# Reading a minibinder interface, one mutation at a time

The target is a peptidoglycan binding-like domain-containing protein from Cyanophyceae.

Target sequence: MVRVIPYLLHRPTLELGASREEVKQMQKILNQRLSELDTASSFPQNVAETGYFNQNTLVAVKYLQCLTFLPIDGIVGPKTWAFLCEGPASLPRLHVGTASSVVKAVQEALRYAGYYFGAVDGVFQQKTAAAVKDFQVSCQMTADGVINPQTWKALIKLDAHAKYCYVNMIDSCYEKHEHWDGSFSYVNWHN

Starting binder: NKKRLDLTDVEIMKDKIDFLVDVLNPQVELIIKLKKENGENHQEEADEKIREGQEILDEYEKIKDKILKVDPELAKKADDAKKKNEELIALN

Computed backbone of the complex, before any changes:
Amino acid sequence: MVRVIPYLLHRPTLELGASREEVKQMQKILNQRLSELDTASSFPQNVAETGYFNQNTLVAVKYLQCLTFLPIDGIVGPKTWAFLCEGPASLPRLHVGTASSVVKAVQEALRYAGYYFGAVDGVFQQKTAAAVKDFQVSCQMTADGVINPQTWKALIKLDAHAKYCYVNMIDSCYEKHEHWDGSFSYVNWHN
Amino acid sequence: NKKRLDLTDVEIMKDKIDFLVDVLNPQVELIIKLKKENGENHQEEADEKIREGQEILDEYEKIKDKILKVDPELAKKADDAKKKNEELIALN
């Protein structure tokens, strides 16, 4: 299958309630990225490509942000646009000495996957580099302890990370409805 | 033609039980092993993962009878995961 990711000259910040052509373009790219990245079988459907940023679009954006180690705010800003249009190459190179919320998210993903058991403090130090090297070896990559685009692509597809993102999406994006018979459902509203 | 997107309780419980079995319980078990064998203390993380697992199990118990009727294999998996979680709490 040939994937086409259009280059967009105009990348406005998009959020829930927006109605414009760039929302439709974003929804198309989002669907392409999610089909490529989503290893969890439970995500329900492709986002309708309507040009209206509805609740289903919000859920899908948050899910993408979680999978790709972006801030999970449901807002398509510059970093989310960069990933949508450019893929893993848009993500920062991480190495010993890097300190950020992105490092913290990576440390947590590596812990879920059984590679990292140091502090989850957002500071990329020797224990983090060792975990990255072990991960890189298991993926048959150069084990330099540096997170580059190839390593990012593999991190995004970690099964434990994808499962975490799915459960987090449900708990954060859906409202739990308990019914009189003891059953329940998780719901959101399509516009 | 507005539609509500619904995820049914059984579908969600399958995915949450899979997460408990495949991720949470194994991580707690590894943390306990690291403490015993290497003296590495990650107690706060173990407590958090146990709590997350207990929340999943509490949700399961609310609909256990329904799950037994429609997916007995899921019910067995959940009950086994509950037993494992209780063992991990006792060891922790």
């Amino acid at each position: 299958m040939v994937r086409v990711i259009p280059y967009l000259l105009h990348r406005p910040t998009l959020e829930l309630g927006a109605s414009r052509e760039e929302v439709k373009q974003m929804q198309k790219i989002l669907n392409q990225r999610l089909s490529e990245l989503d290893t969890a079988s439970s995500f329900p459907q492709n986002v309708a490509e309507t040009g209206y940023f509805n609740q289903n679009t919000l859920v899908a954006v948050k899910y993408l942000q979680c999978l790709t180690f972006l801030p999970i705010d449901g807002i398509v800003g510059p970093k989310t646009w960069a990933f949508l249009c450019e893929g893993p190459a848009s993500l920062p190179r991480l190495h010993v000495g890097t300190a950020s919320s992105v490092v913290k998210a990576v440390q947590e993903a590596l812990r879920y996957a059984g590679y990292y058991f140091g502090a989850v403090d957002g500071v990329f130090q020797q224990k983090t580099a060792a975990a990255v090297k072990d991960f890189q070896v298991s993926c048959q990559m150069t084990a330099d302890g540096v997170i580059n685009p190839q390593t990012w692509k593999a991190l995004i597809k970690l099964d434990a990370h994808a499962k975490y993102c799915y459960v987090n999406m449900i708990d954060s994006c859906y409202e739990k409805h308990e019914h009189w018979d003891g059953s329940f459902s998780y719901v959101n509203w399509h516009n | 033609n507005k539609k509500r997107l619904d995820l049914t309780d059984v579908e969600i419980m399958k995915d949450k039980i899979d997460f408990l079995v495949d991720v949470l319980n194994p991580q707690v078990e590894l943390i306990i092993k690291l403490k015993k064998e290497n003296g590495e203390n990650h107690q706060e993380e173990a407590d958090e993962k146990i709590r997350e697992g207990q929340e999943i199990l509490d949700e399961y118990e609310k609909i256990k009878d329904k799950i037994l009727k429609v997916d007995p294999e899921l019910a067995k998996k959940a009950d086994d995961a509950k037993k494992k979680n209780e063992e991990l709490i006792a060891l922790n």

All structures here, and all judgments of stronger, weaker or unchanged binding, are computed rather than measured.

## Round 1: K66D

The starting binder is our first parent. Its Lys66, in helix 2, only grazes target Ser183. Hypothetically, would K66D make it worse at binding or better?

Prediction: Far worse. The variant cannot be placed on the target with confidence. So slight a contact does not explain the loss, though aspartate's negative charge or poor fit in helices may contribute.

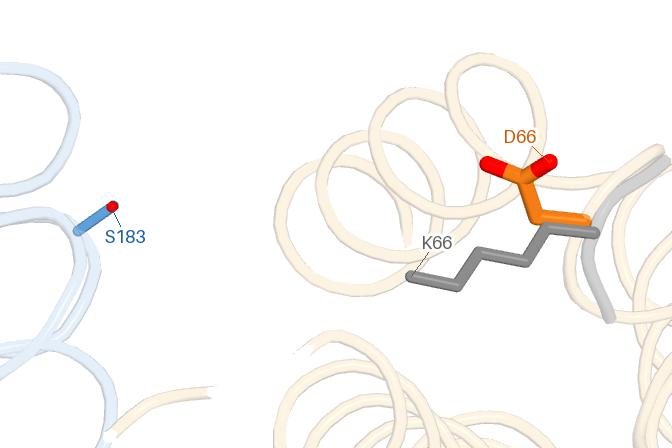
K66D near target Ser183, with the old side chain gray, the new one orange and target residues blue. Here and below, any dashes link polar atoms that lie close in one sampled model; the description keeps to bonds found in a majority of the models.

## Round 2: F19N

Binder Phe19, in helix 1, rests against target Lys163, Tyr164 and Val167. Should we expect tighter or looser binding after F19N?

Prediction: Much looser. No reliable bound arrangement emerges. Small, polar asparagine probably cannot cover the nonpolar surface that the ring covers.

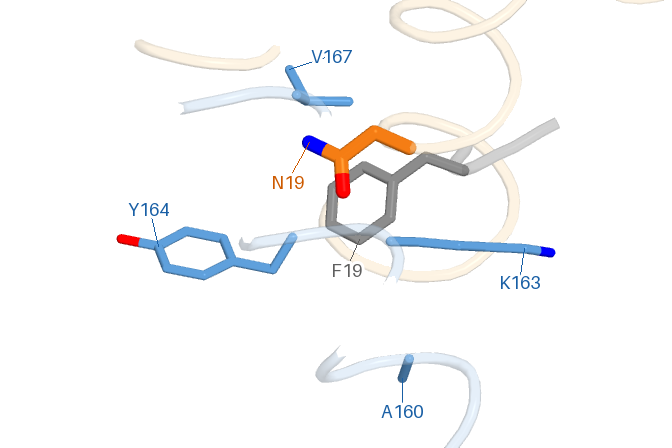
F19N among target Ala160, Lys163, Tyr164 and Val167.

## Round 3: L5H

Leu5, in the binder's N-terminal loop, lies against target Pro44 and Tyr174. Does modelled binding survive L5H intact?

Prediction: No, it weakens. The binder's placement becomes uncertain. In this parent, the more polar histidine may be a poor substitute for leucine against those two rings.

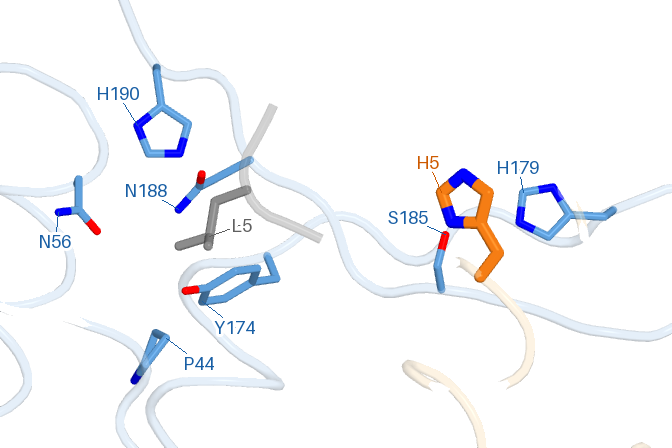
L5H overlaid on the parent's pose, with target residues including Pro44, Tyr174 and Asn188.

## Round 4: F19D

The parent still has Phe19 against target Lys163, Tyr164 and Val167. In your opinion, does F19D push predicted affinity up or down?

Prediction: Far down. There is no dependable model of the complex. Aspartate could in principle pair with the lysine, but that apparently cannot replace a large hydrophobic contact.

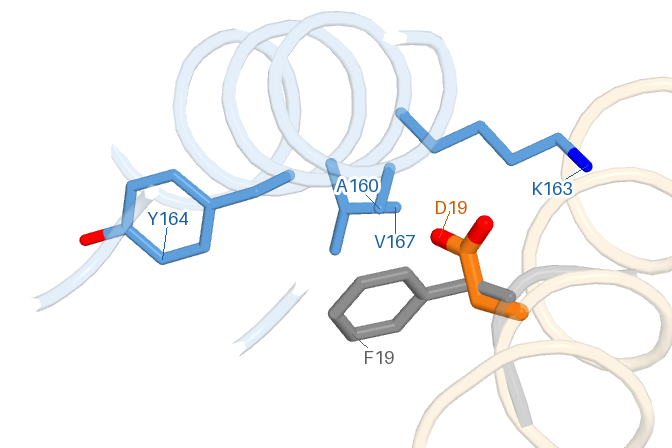
F19D overlaid on the parent's pose, beside target Ala160, Lys163, Tyr164 and Val167.

## Round 5: E52M

Binder Glu52, in helix 2, has no consistent contact with the target. What's the binding verdict on E52M?

Prediction: Indifferent, with no real change. Methionine finds no steady partner either, although binder Lys49 now meets target Tyr112. Extra hydrophobicity probably offers little unless it reaches the target, and the parent stays as it is.

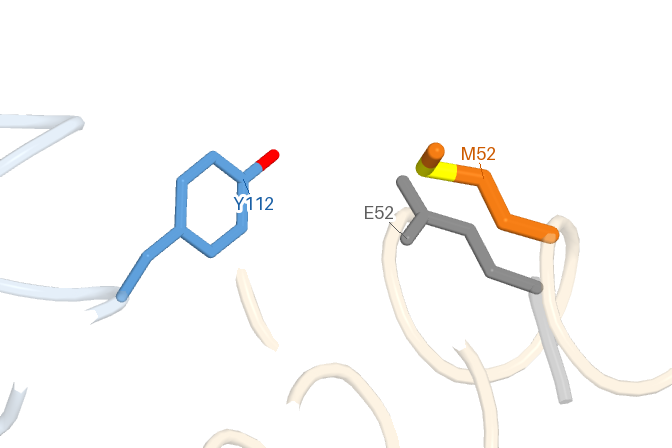
E52M near target Tyr112.

## Round 6: D15A

Binder Asp15, in helix 1, touches target Tyr166 and hydrogen-bonds to it. Hypothetically, would D15A make binding worse or better?

Prediction: Far better. Ala15 still touches the tyrosine, without the hydrogen bond, and the binder shifts. Its Leu5 backbone bonds to target Asn188, its Phe19 reaches target Tyr112, and its Asp22 settles against target Lys163. A salt bridge between binder Lys49 and target Glu108 is lost.

Stripping water from a carboxylate may have cost more than the hydrogen bond repaid, and alanine also suits a helix. This variant becomes the parent.

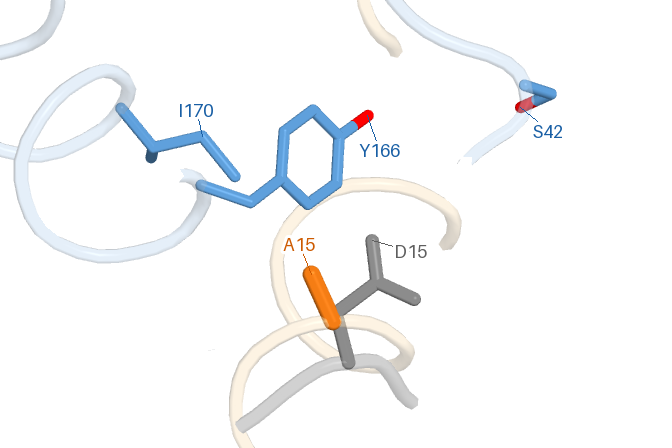
D15A beside target Ser42, Tyr166 and Ile170.

## Round 7: D9Q

In the new parent, Asp9 of helix 1 contacts target Ser185 and Tyr186 and hydrogen-bonds to the latter's backbone. Do you expect tighter or looser binding after D9Q?

Prediction: Looser. Gln9 instead touches target Phe184 and bonds to its backbone. Binder Lys16 gains a hydrogen bond to target Tyr186, but the binder's loop loses backbone bonds to target Asn188 and Tyr174. The shorter aspartate may align this region better with the target's strands, and it stays.

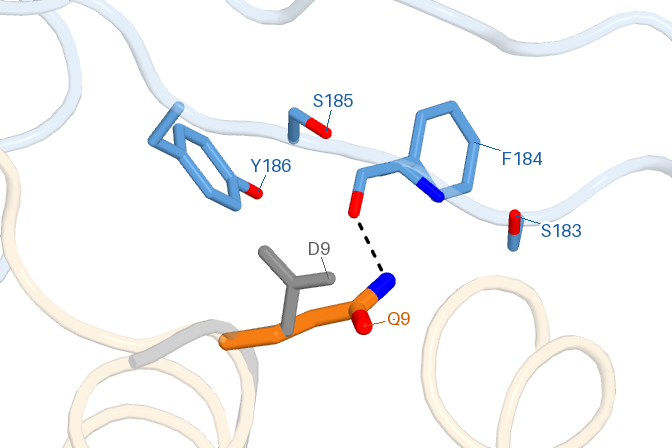
D9Q alongside target Ser183, Phe184, Ser185 and Tyr186.

## Round 8: E59R

Binder Glu59, in helix 2, forms a salt bridge with target Lys176, hydrogen-bonds to target Tyr186 and leans on target Phe184. Does modelled binding survive E59R intact?

Prediction: No, it weakens greatly. Arginine gives up those interactions and brings a positive charge close to the lysine, while binder Leu7 and Asp9 lose hydrogen bonds. Repulsion and lost contacts probably act together.

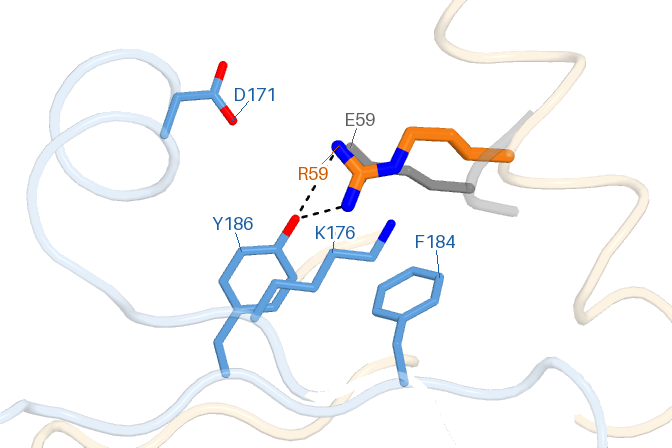
E59R among target Asp171, Lys176, Phe184 and Tyr186.

## Round 9: V23M

Binder Val23, in helix 1, sits against target Tyr112 and Ala160. Would you say V23M pushes predicted affinity up or down?

Prediction: Sharply down. Methionine keeps both partners, and binder Gln27 gains contact with target Arg111, but binder Phe19 and Asp22 no longer pack against target Lys163. The longer side chain may crowd the site and dislodge its neighbors.

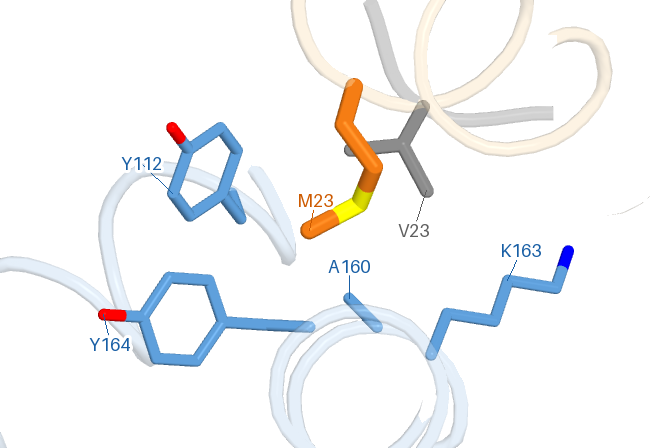
V23M with target Tyr112, Ala160, Lys163 and Tyr164.

## Round 10: K16I

Binder Lys16, in helix 1, makes a salt bridge with target Asp171. What's the binding verdict on K16I?

Prediction: Unfavorable, with much weaker binding. Isoleucine merely brushes target Val167, and binder Asp9 loses its hold on target Ser185 and Tyr186. This position seems to need lysine's reach and positive charge.

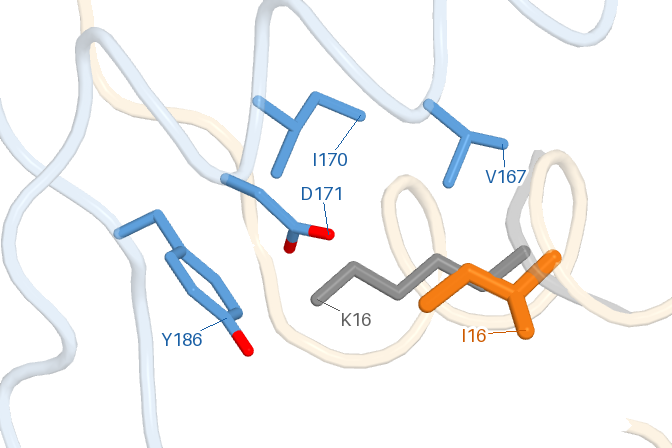
K16I near target Val167, Ile170, Asp171 and Tyr186.

## Round 11: I12Q

Binder Ile12, in helix 1, nestles among target Ile170, Tyr174 and Tyr186. Hypothetically, would I12Q make this a worse binder or a better one?

Prediction: Worse. Glutamine touches the same residues. Some contacts appear elsewhere, but binder Asp9 loses its hydrogen bond to target Tyr186, and binder Met13 loses contact with that tyrosine. A polar amide probably suits this hydrophobic patch less well, even with the same neighbors.

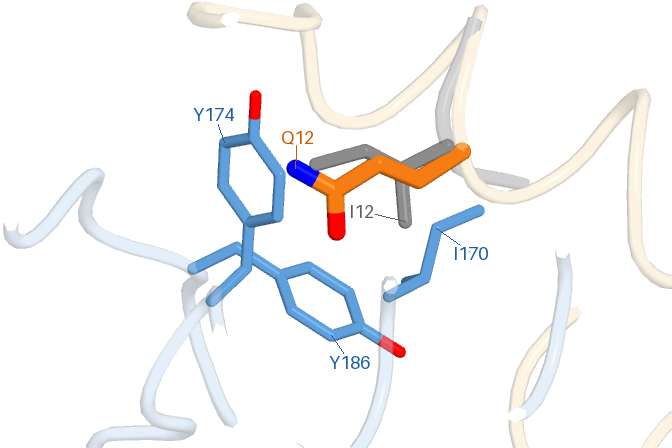
I12Q against target Ile170, Tyr174 and Tyr186.

## Round 12: K62E

Binder Lys62, in helix 2, lies along target Phe184. Is modelled binding tighter or looser after K62E?

Prediction: Neither, really. Glu62 keeps that contact and pairs with target Lys176, but it also approaches the negative target Glu178, and binder Glu59 loses its own bridge to the lysine. Gains and losses appear to cancel, and the parent keeps Lys62.

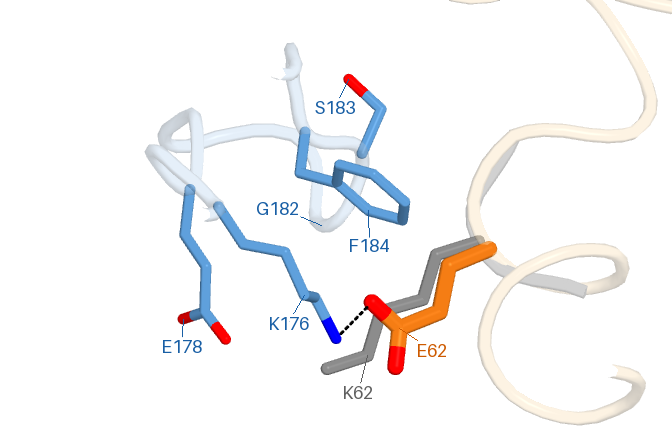
K62E with target residues including Lys176, Glu178 and Phe184.

## Round 13: R4K

Arg4, in the binder's N-terminal loop, touches target Phe43 and Gln45 and hydrogen-bonds to the glutamine's backbone. Does predicted binding survive R4K intact?

Prediction: Yes, intact. Lys4 bonds to target Gln45 through its own backbone, and binder Lys3 moves against that residue too. The loop seems able to adjust to either positive side chain. The mutation is not carried forward.

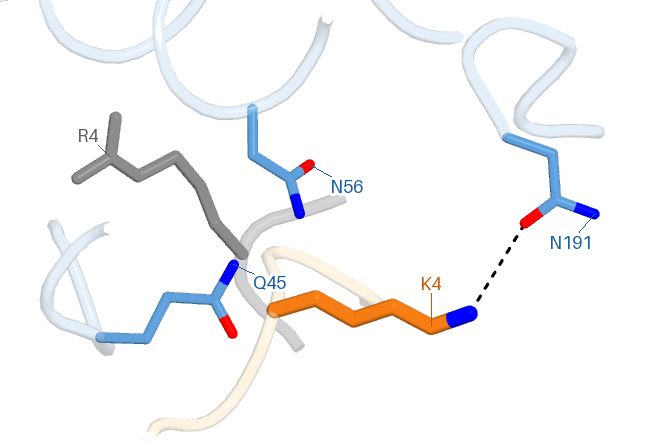
R4K near target Gln45, Asn56 and Asn191, with the parent overlaid on the new pose.

## Round 14: L5H

With Ala15 in the parent, binder Leu5 contacts target Phe43 and Val59, and its backbone bonds to target Tyr174 and Asn188. In this setting, do you think L5H pushes predicted affinity up or down?

Prediction: Neither direction, it seems. His5 makes no lasting contact, but binder Asp6 gains a hydrogen bond to target Asn188. The same mutation hurt in round 3, so this parent may depend less on its loop. Leu5 is retained.

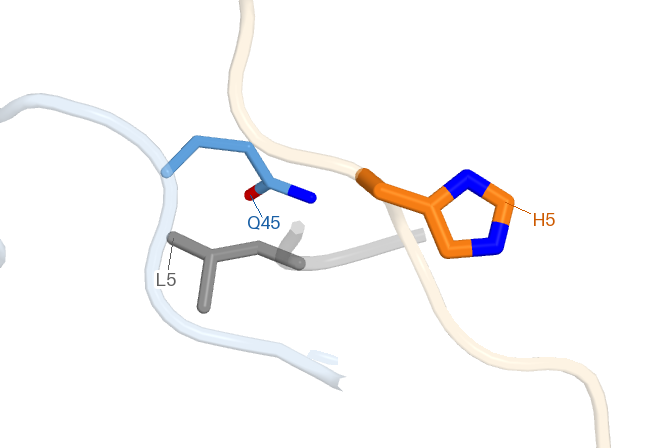
L5H near target Gln45, with the parent overlaid on the new pose.

## Round 15: F19I

Binder Phe19 now touches target Tyr112, Lys163, Tyr164 and Val167. What's the binding verdict on F19I?

Prediction: Unfavorable, with weaker binding. Isoleucine keeps all those partners except Tyr112. The binder shifts, and its loop trades earlier contacts for target Val187, Trp189 and His190. The loss is milder than with asparagine or aspartate, albeit in a different parent, suggesting that hydrophobicity does part of the job and the ring's reach adds more.

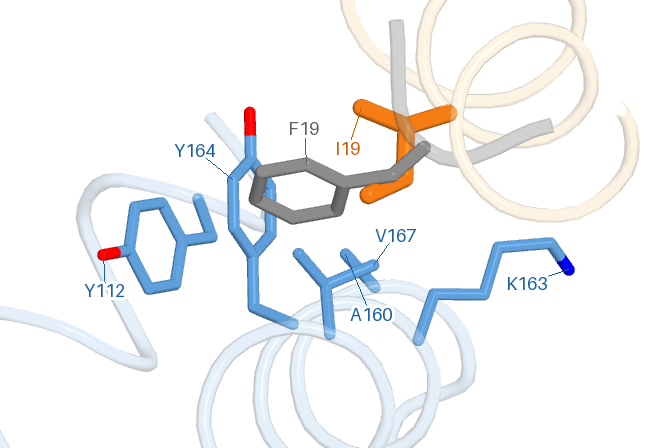
F19I among target Tyr112, Ala160, Lys163, Tyr164 and Val167.

## Round 16: K66I

Binder Lys66, in helix 2, only skims target Phe184 and Ser185. Hypothetically, would K66I make binding worse or better?

Prediction: Neither better nor worse. Ile66 has no regular partner, and binder Leu5 loses contact with target Phe43. Lysine seems dispensable here, so the loss in round 1 may reflect aspartate itself or the earlier parent. The parent is unchanged.

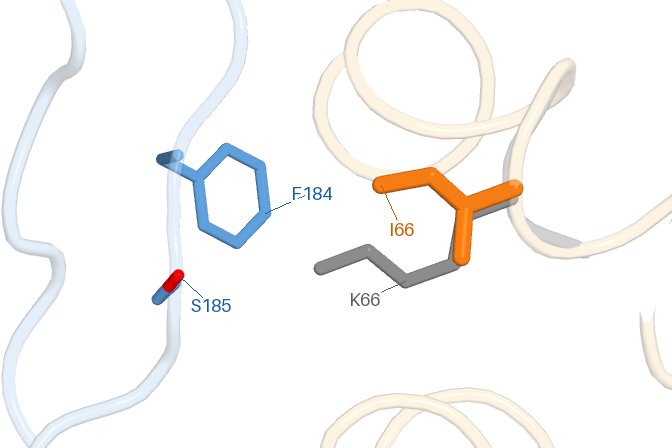
K66I near target Phe184 and Ser185.

## Round 17: K3S

Lys3, in the binder's N-terminal loop, makes only glancing contact with target Gln45. Do you expect tighter or looser binding after K3S?

Prediction: Tighter. Ser3 itself just grazes target Asn56. Binder Lys2 takes over from binder Leu5 against target Phe43, while binder Arg4 gains a hydrogen bond to target Gln45 and contact with target Val59. Serine's own contact does not explain the gain, but its small size may let its neighbors settle. The mutation is kept.

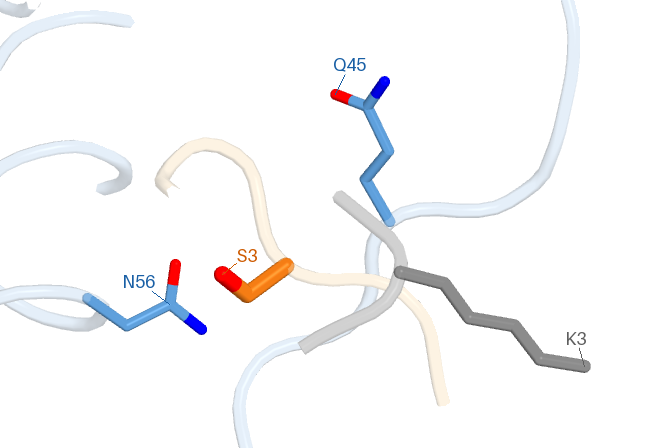
K3S near target Gln45 and Asn56.

## What this target wants from a binder

The best design carries D15A and K3S and is predicted, with a confidently modelled interface, to bind far better than the start.

Final binder: NKSRLDLTDVEIMKAKIDFLVDVLNPQVELIIKLKKENGENHQEEADEKIREGQEILDEYEKIKDKILKVDPELAKKADDAKKKNEELIALN

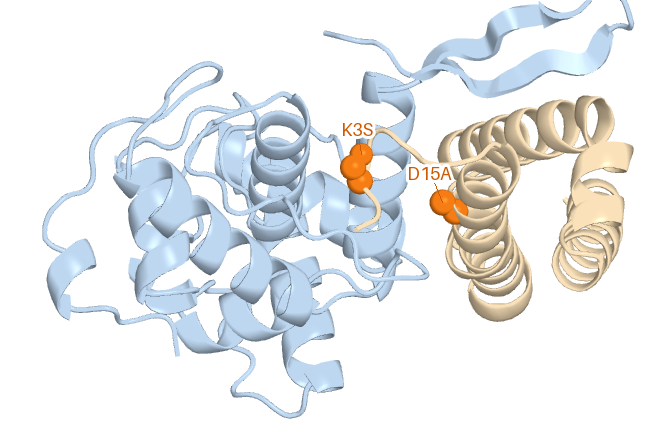
The final complex, with the target pale blue, the binder pale orange and the side chains changed by K3S and D15A as orange spheres.

The predictions favor a closely fitted nonpolar face on binder helix 1. That means hydrophobic Ile12 against target Ile170, Tyr174 and Tyr186, and small, uncharged Ala15 against target Tyr166. Further along, they favor aromatic Phe19 spanning target Tyr112, Lys163, Tyr164 and Val167, and compact Val23 beside target Ala160.

Around this core, they favor matched polar partners: binder Lys16 with target Asp171, binder Glu59 with target Lys176 and Tyr186, and binder Asp9 with the backbone of target Tyr186. In the binder's loop, serine is preferred to lysine at position 3, while the value of Leu5 depends on the parent. Binder positions 4, 52 and 62 tolerate the substitutions tried, and position 66 accepts isoleucine.

On the binder, the predictions argue against polar side chains at 12 and 19, longer ones at 9 and 23, removing the charge at 16, reversing it at 59, and aspartate at 15 or 66.